# Redesigning a nanobody against a B12-binding domain protein

The target is the B12-binding N-terminal domain-containing protein from Alkalibaculum, possibly just one domain of it.

Target sequence: MIDYEGFSKALGKLHEEEALRLAHEFINSDPNEEEEKLFMKAAQNGIDTVAEQFEMRKYSVGELIYAKEILSQIMDMILPKMHAVES

Starting nanobody, numbered sequentially along the chain: QVQLVESGGGSVQAGGSLRLSCAASGYTSSIKQMGWFRQAPGKEREGVAALATGDGSTYYADSVKGRFTVSLDNAKNTVYLQMNSLKPEDTALYYCAAAHVVVRGSLREGLFSYWGQGTQVTVSA

A model of the two together, with the target as the first chain:
């Protein structure tokens, strides 16, 4: 079972190693298109948390950039193996 | 992973119009938001307009609302910025940017992963 909530939480807290580990487990589970959509939604939810923390001044611009860098690494890992996104 | 190329910049008199284009290539289906930013000499780069690729929803900076329109041609993977009623204050280097996520309510430069080289817009009084 893909841990969507765990991934979203790790990304929102900027727990890089855990977020990368969960993304790796996701893509190696040979996900179907629905599971891919759910994973991308979990990524969005994690980033929504980062944005909220920035608005509350608990995170700075540095944390936004770090979150984007974590997400970029994840996309580099998973996009070559995913089905057509939005198909 | 994604390359962005802007075009359409130039010089225009105040009150005039310009249309900017930004062509995207690569893993474009993974892009959830595209936007425009600008940087005037001596100023920090600021968000201008953005569009969510999924539902087409848009966001505009207050300074351009009603004058600028962002739109997307999915078939060409190209986002446009129609700039009407241009003012000298709109003079800047305009950048196209793309993100893997949508953040509504404001443009957050730090969440955009891909950037073009920019296209110059100059508005004469």
């Amino acid at each position: 079972m893909i841990d969507y909530e765990g991934f979203s939480k790790a990304l929102g807290k900027l727990h890089e190693e855990e977020a990368l580990r969960l993304a790796h487990e996701f893509i190696n589970s040979d996900p179907n298109e629905e599971e891919e959509k759910l994973f991308m939604k979990a990524a969005q939810n994690g980033i929504d948390t980062v944005a909220e923390q920035f608005e509350m001044r608990k995170y700075s611009v540095g944390e936004l950039i770090y979150a984007k860098e974590i997400l970029s690494q994840i996309m580099d890992m998973i996009l070559p193996k995913m089905h057509a996104v939005e198909s | 992973q994604v390359q962005l190329v802007e075009s359409g910049g130039g010089s225009v008199q105040a009150g005039g119009s310009l249309r900017l284009s930004c062509a995207a290539s690569g893993y474009t289906s993974s892009i959830k938001q595209m936007g425009w930013f600008r940087q005037a000499p001596g100023k920090e780069r600021e968000g201008v307009a953005a569009l969510a690729t999924g539902d087409g929803s848009t966001y505009y900076a207050d300074s351009v609302k009603g004058r600028f329109t962002v739109s997307l041609d999915n078939a060409k993977n190209t986002v446009y910025l129609q700039m009407n009623s241009l003012k000298p204050e709109d003079t800047a280097l305009y950048y196209c940017a793309a993100a893997h996520v949508v953040v509504r309510g404001s443009l957050r430069e730090g969440l955009f992963s891909y950037w073009g080289q920019g296209t110059q817009v100059t508005v004469s009084a």

All structures and binding effects here are computed predictions, and none comes from a measurement.

## Trial 1: R108Q

Would the R108Q variant bind more weakly than the starting design, or more strongly? More strongly, the prediction says, so it becomes the reference, the best design so far.

Arg108, in the binder's CDR3 loop, rests against the target's Phe54 and Leu64, and glutamine keeps both partners. The contacts do not explain the gain, though a neutral side chain may be easier than a charged one to place on this hydrophobic patch.

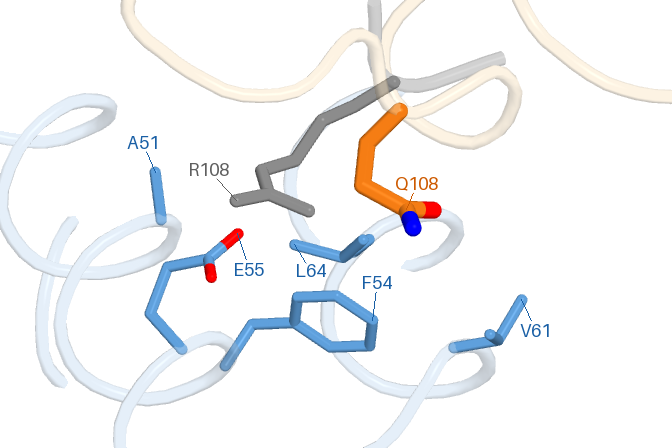
R108Q, with the old side chain in gray, the new one in orange and target residues, including Phe54 and Leu64, in blue. In every panel, a dashed line is a polar contact in that particular model; a bond that most other predictions lack is treated as absent in the text.

## Trial 2: Y27A and V101W

Briefly, what do Y27A and V101W do to predicted binding? They impair it severely, and the reference stays.

In the reference, Tyr27 of CDR1 grazes the target's Pro80, while Val101 of CDR3 nestles against target Gln44, Ile47 and Leu71. The variant cannot be placed on the target with confidence. Tryptophan may be too large for the valine's site, but the loss of the tyrosine ring could also be responsible.

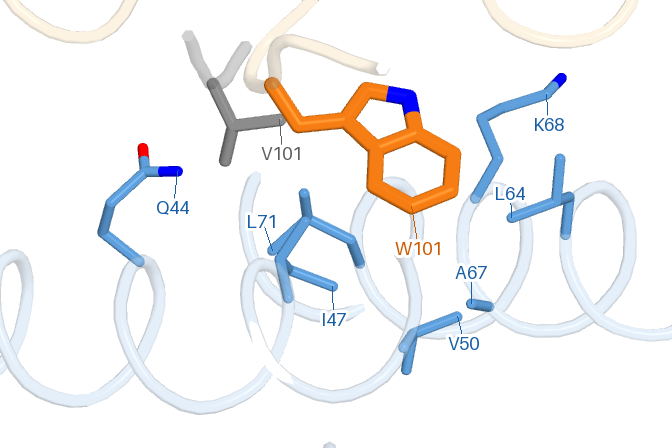
V101W with target residues including Gln44, Ile47 and Leu71.

## Trial 3: S106T and G110L

Might you tell me whether S106T and G110L make this a weaker binder? Not weaker, just about equivalent in the prediction, so neither is kept.

Both sit in CDR3. Ser106 has no consistent partner, and threonine only brushes the target's Glu55. Gly110 skims target Leu64, Ile65 and Lys68, whereas leucine settles against Val61, Leu64 and Ile65. However, the binder's Leu111 loses target Leu64, and its Ser113 loses a hydrogen bond to target Ser72. Gains and losses may cancel.

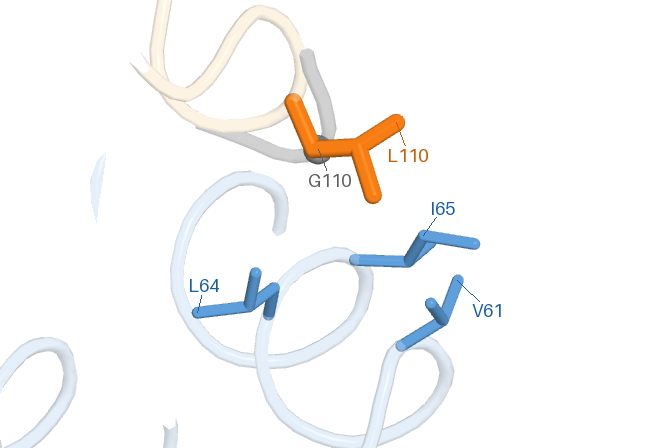
G110L with target Val61, Leu64 and Ile65.

## Trial 4: S106G and L111I

Plainly, do S106G and L111I help or harm predicted binding? They harm it, and both are dropped.

Binder position 106 makes no lasting contact as serine or glycine. Leu111 in CDR3 lies against the target's Ile47 and Leu64, but isoleucine only grazes Leu64 and Lys68. Isoleucine branches closer to the backbone and may fit this patch less well, although the glycine could also loosen the loop.

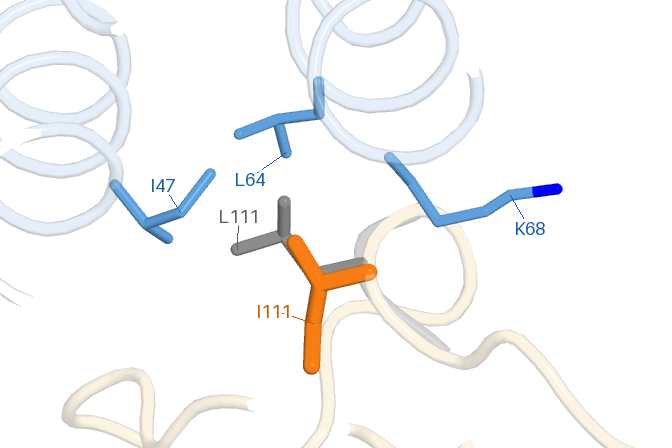
L111I with target Ile47, Leu64 and Lys68.

## Trial 5: S30T and L111A

Which word describes the predicted effect of S30T and L111A on binding? Collapse. The reference is unchanged.

Ser30 in CDR1 touches the target's Leu79, and the binder's Leu111 covers target Ile47 and Leu64. With both replaced, no reliable binding arrangement emerges. Alanine gives up most of leucine's hydrophobic surface, which is a plausible cause, but the threonine's share cannot be separated out.

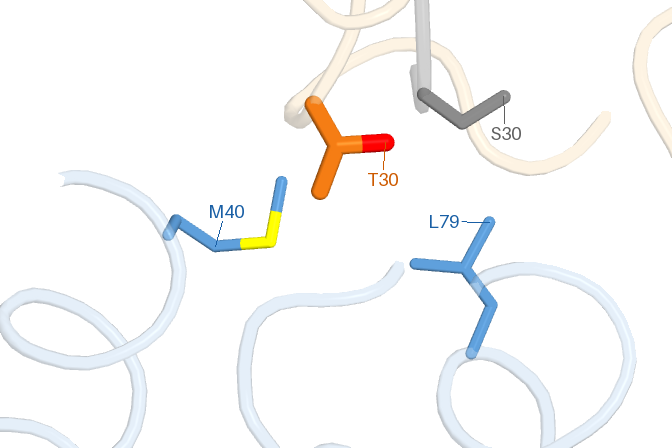
S30T with target Met40 and Leu79.

## Trial 6: H100W

Would the H100W variant bind more weakly than the reference, or more strongly? Far more weakly, by prediction, so it is set aside.

His100 in CDR3 leans on the target's Met75. With tryptophan there, the modelled complex is too uncertain for its contacts to be read. All that can be said is that this change, made alone on this reference, fares badly.

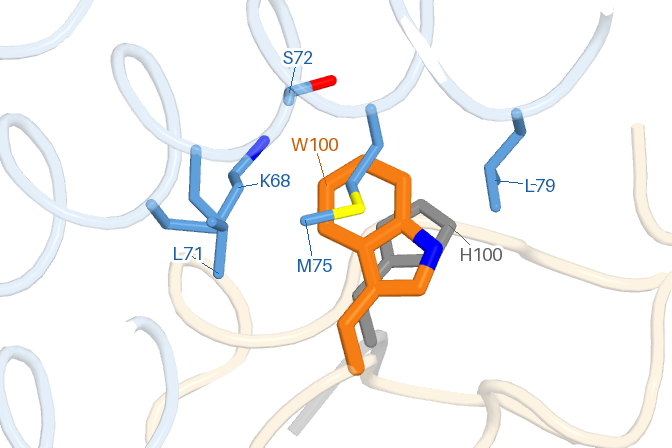
H100W with target residues including Leu71, Met75 and Leu79.

## Trial 7: S29I

In short, how does S29I affect computed binding? It impairs it greatly, and serine stays.

In CDR1, neither the reference's Ser29 nor the isoleucine holds a steady contact with the target, so the contacts offer no explanation. Perhaps a bulky hydrophobic residue sits poorly here or alters the loop's shape.

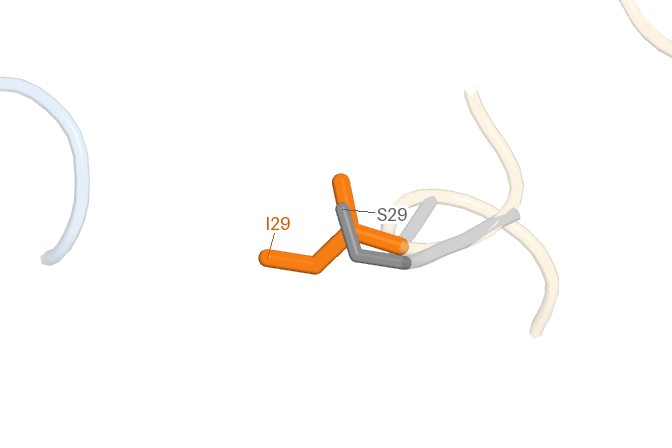
S29I, with the old binder laid onto the new pose and no target residue near enough to draw.

## Trial 8: V101W and V102I

Could you say whether V101W and V102I weaken the binder? Yes, it is predicted to be much weaker, and both are discarded.

The binder shifts on the target. Trp101 keeps target Ile47 but trades the valine's Gln44 and Leu71 for Leu64, Ala67 and Lys68. Next door in CDR3, Val102's backbone hydrogen bond to target Gln44 disappears, leaving isoleucine just brushing Ala51. The binder's Ser30, Gln108 and Ser113 also lose their contacts with target Leu79, Phe54 and Ser72, respectively. The added bulk seems to push the loop out of its seat.

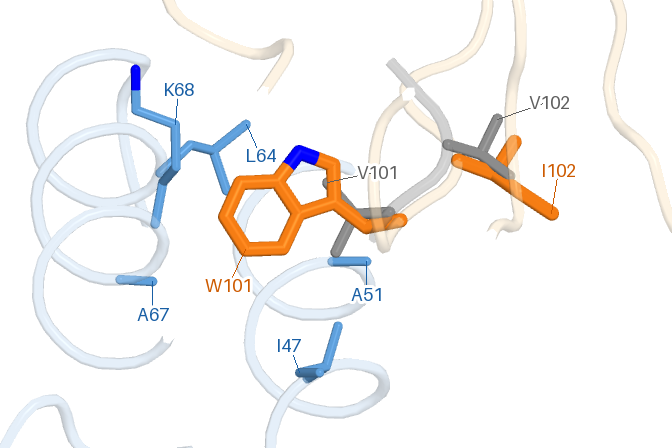
V101W and V102I, with the old binder laid onto the new pose, near target Ile47, Ala51, Leu64, Ala67 and Lys68.

## Trial 9: S29D and G110A

Put plainly, do S29D and G110A help or harm? They help predicted binding greatly, and this variant becomes the reference.

Asp29 lightly touches the target's Ala84 and Val85, where serine had no regular partner. Ala110 sits against target Leu64, which glycine only skimmed, while the binder's Gln108 lets go of target Phe54. Alanine's methyl group may fill a small gap and stiffen CDR3, and aspartate may suit the CDR1 loop, but neither change can take the credit alone.

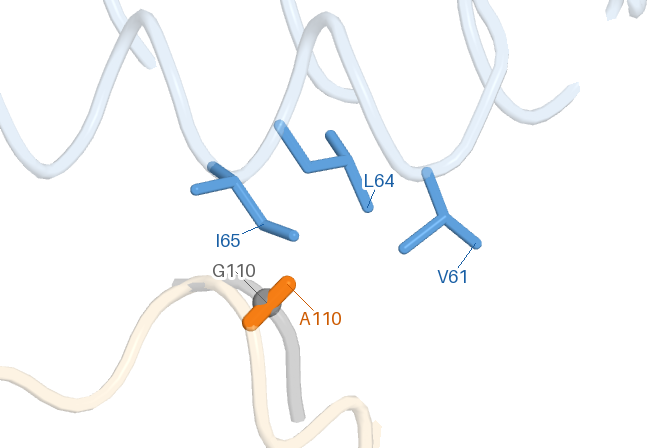
G110A with target Val61, Leu64 and Ile65.

## Trial 10: S30T and A110G

What do S30T and A110G bring to predicted binding? Decline, and a steep one. The reference holds.

Thr30 touches the target's Leu79 just as serine does. Glycine at binder position 110 gives up Leu64 and merely grazes target Ile65 and Lys68, and the binder's Tyr27 slips off target Pro80. This fits a useful role for the alanine, but does not isolate it, since position 30 changes too.

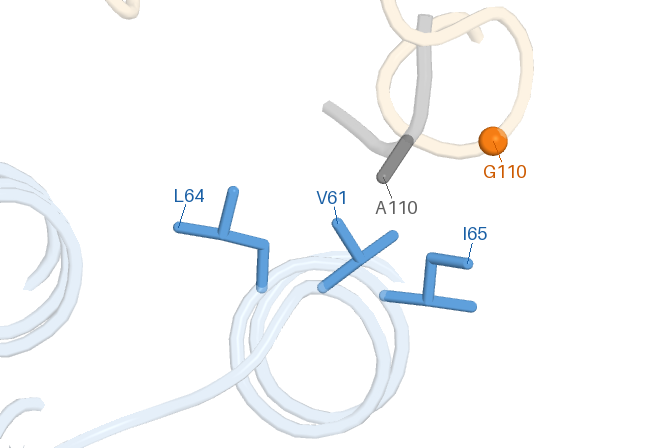
A110G with target Val61, Leu64 and Ile65.

## Trial 11: V101F

Would the V101F variant bind more weakly or more strongly? Far more weakly, the prediction suggests, so valine remains.

Phenylalanine meets the same target residues as valine: Gln44, Ile47 and Leu71. The binder even gains contacts, from Tyr27 to target Val85 and from Ala110 to target Ile65. These do not account for the drop. The ring may strain a site better sized for valine, as the earlier tryptophan variants also suggest.

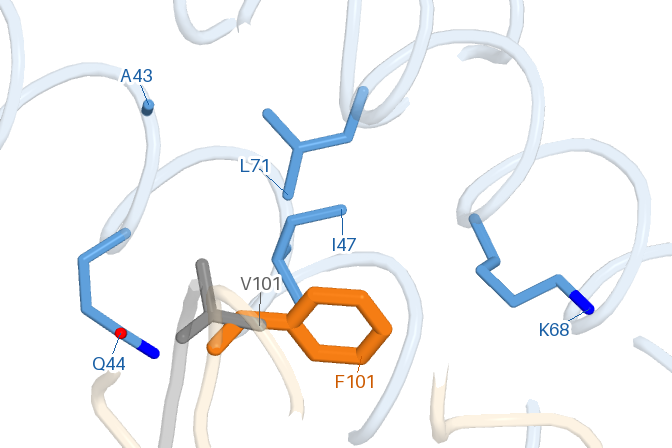
V101F with target residues including Gln44, Ile47 and Leu71.

## Trial 12: Y27W and V102A

Briefly, what do Y27W and V102A mean for predicted binding? They impair it sharply, and neither is carried forward.

Trp27 keeps tyrosine's contacts with the target's Leu79 and Pro80 and adds Glu86. Ala102 preserves the hydrogen bond to target Gln44, which uses the binder's backbone. However, the binder's Val101 loses target Leu71. Valine at 102 may help hold its neighbour in place, or the larger ring at 27 may tilt the binder.

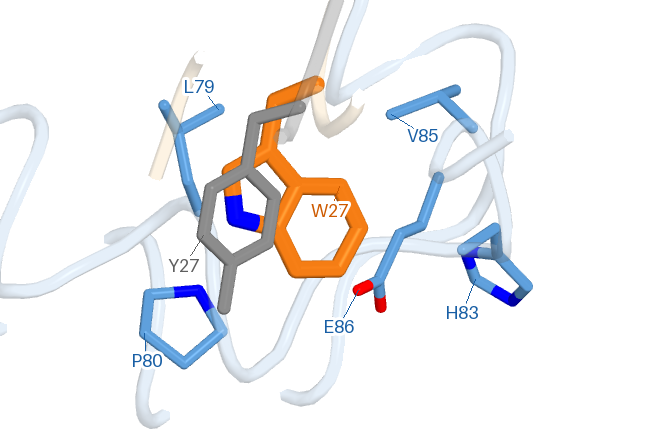
Y27W with target residues including Leu79, Pro80 and Glu86.

## Trial 13: H100W and F112Y

Might you tell me whether H100W and F112Y make this a weaker binder? Not weaker; it is in fact predicted to be stronger, and becomes the reference.

Where histidine met only the target's Met75, Trp100 spreads across Leu71, Met75 and Leu79, a hydrophobic helix face suited to a broad ring. Position 112 in CDR3 grazes target Lys68 as either phenylalanine or tyrosine. In CDR1, Gly26 gains a backbone-to-backbone hydrogen bond with target Ser87, and Thr28 bonds to the same residue. Meanwhile, the binder's Tyr27 loses target Pro80, and its Ser30 eases away from target Leu79.

H100W fared badly in trial 6, so its effect appears to depend on context, whether that is Tyr112 or the Asp29 and Ala110 acquired since.

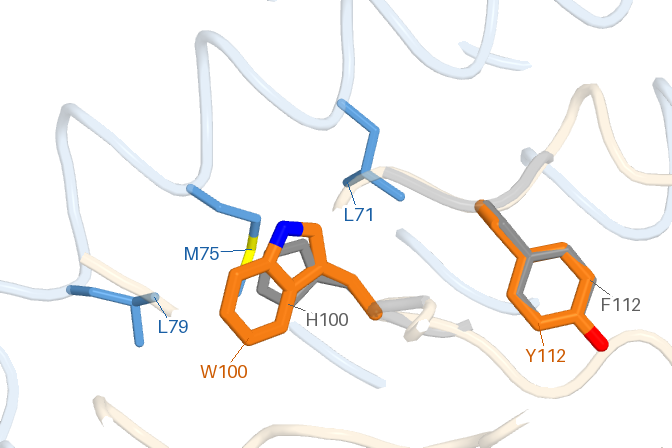
H100W and F112Y, with target Leu71, Met75 and Leu79.

## Trial 14: Y27T and S30D

Simply put, do Y27T and S30D help or harm predicted binding? They harm it considerably, and the reference stays.

Tyr27 lies against the target's Leu79 and Glu86, while the shorter threonine finds no stable partner. Asp30 presses a charged side chain against hydrophobic Leu79, which serine only brushed. The binder's Asp29 gains a firmer contact with target Val85, but Gly26 and Thr28 lose their bonds to target Ser87, and Leu111 leaves target Ile47. Either change could be unsettling CDR1.

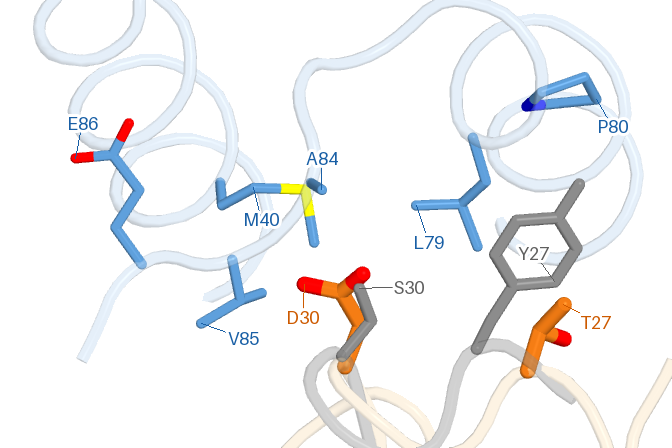
Y27T and S30D with target residues including Leu79, Ala84 and Glu86.

## Trial 15: S30I

Which verdict sums up predicted binding with S30I? Decline, by a wide margin, so serine is retained.

Ser30 lightly touches the target's Leu79 and Ala84. Isoleucine sits more firmly on Leu79, and the binder's Trp100 gains target Ser72. Yet its Leu111 loses target Ile47, and its Ser113 no longer bonds to Ser72. Extra bulk here may lever CDR3 out of position, which would also fit the poor showing of the variants with threonine or aspartate at 30.

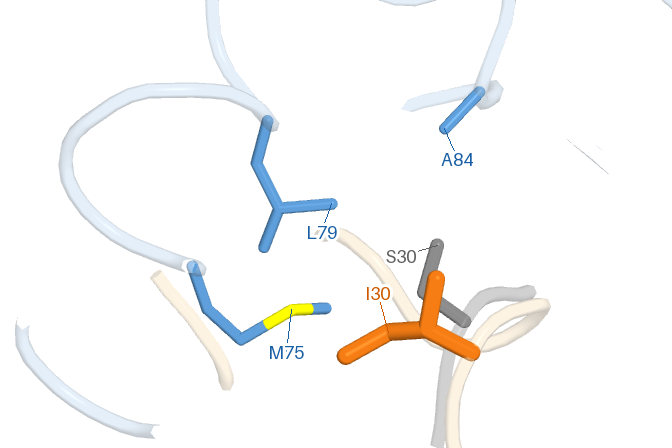
S30I with target Met75, Leu79 and Ala84.

## Trial 16: G26T

Would the G26T variant bind more weakly or more strongly? More weakly, according to the prediction, and glycine stays.

Gly26's backbone bond to the target's Ser87 gives way to a faint contact between threonine and Glu86. The binder's Thr28 also loses its bond to Ser87, and its Val101 loses target Leu71. Glycine may permit a backbone shape that the branched threonine cannot easily adopt.

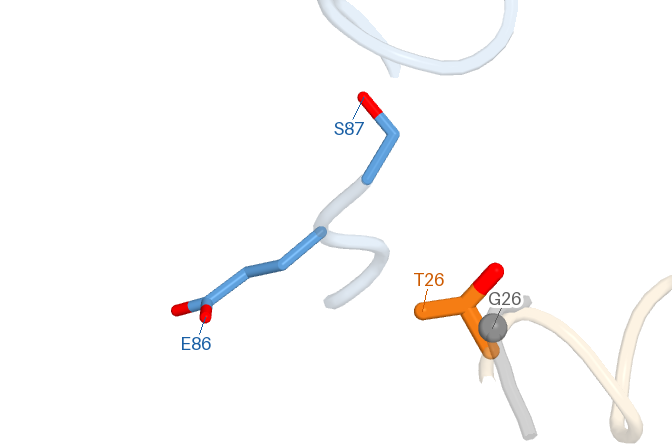
G26T with target Glu86 and Ser87.

## Trial 17: V101Q and Q108F

In brief, how do V101Q and Q108F affect predicted binding? They impair it drastically, and neither is kept.

In the reference, Val101 meets the target's Gln44, Ile47 and Leu71, and Gln108 meets target Leu64. The variant yields no dependable placement on the target. A longer, polar residue at 101 may suit its largely hydrophobic site poorly, though the phenylalanine could contribute.

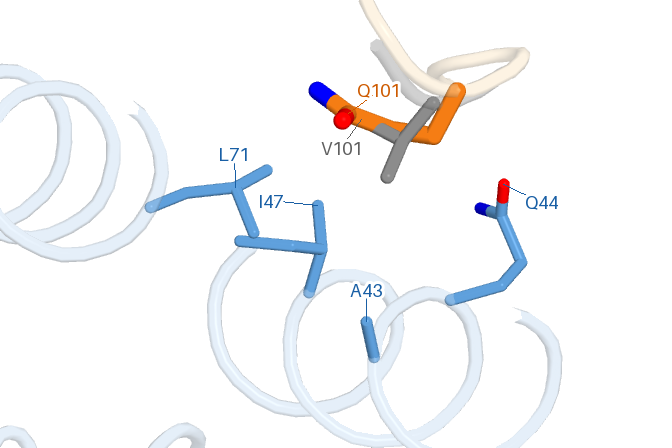
V101Q with target Ala43, Gln44, Ile47 and Leu71.

## The overall best design

The best design comes from trial 13 and carries S29D, H100W, R108Q, G110A and F112Y. It is predicted to bind far better than the start, with a confidently modelled interface.

Final sequence: QVQLVESGGGSVQAGGSLRLSCAASGYTDSIKQMGWFRQAPGKEREGVAALATGDGSTYYADSVKGRFTVSLDNAKNTVYLQMNSLKPEDTALYYCAAAWVVVRGSLQEALYSYWGQGTQVTVSA

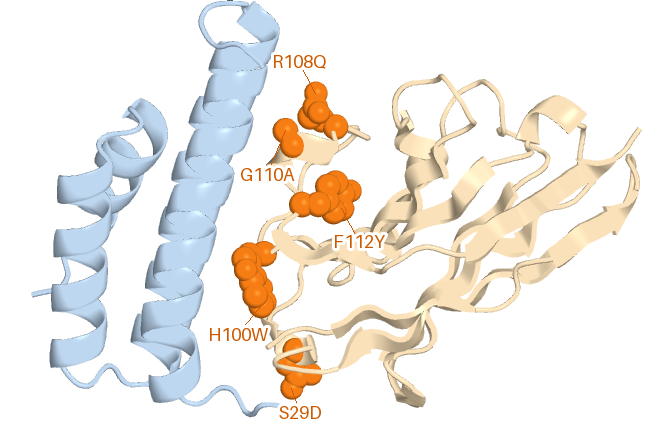
The whole final complex, with the target in pale blue, the binder in pale orange and the side chains that differ from the start as orange spheres.

## What this target wants from a binder

The predictions favor a CDR3 that fits closely against the target's hydrophobic helix surfaces. A compact Val101 meets target Gln44, Ile47 and Leu71, Leu111 covers target Ile47 and Leu64, and a small Ala110 and neutral Gln108 also rest on Leu64. A broad Trp100 spans target Leu71, Met75 and Leu79, although it is favored only in the design that also has Asp29, Ala110 and Tyr112. Hydrogen bonds run from the binder's Val102 backbone to target Gln44 and from its Ser113 to target Ser72.

In CDR1, the predictions favor a flexible Gly26 and a polar Thr28 bonding to target Ser87, the ring of Tyr27 against target Leu79 and Glu86, aspartate at 29 and a small serine at 30.

They disfavor aromatic bulk at binder position 101, isoleucine at 29 or 30, and threonine at 26. Replacing Tyr27, Val102 or Leu111 also looks risky, though each was tested only alongside another change. Above all, they favor preserving the fit of both loops, since a new contact at one position often comes with a loss at another.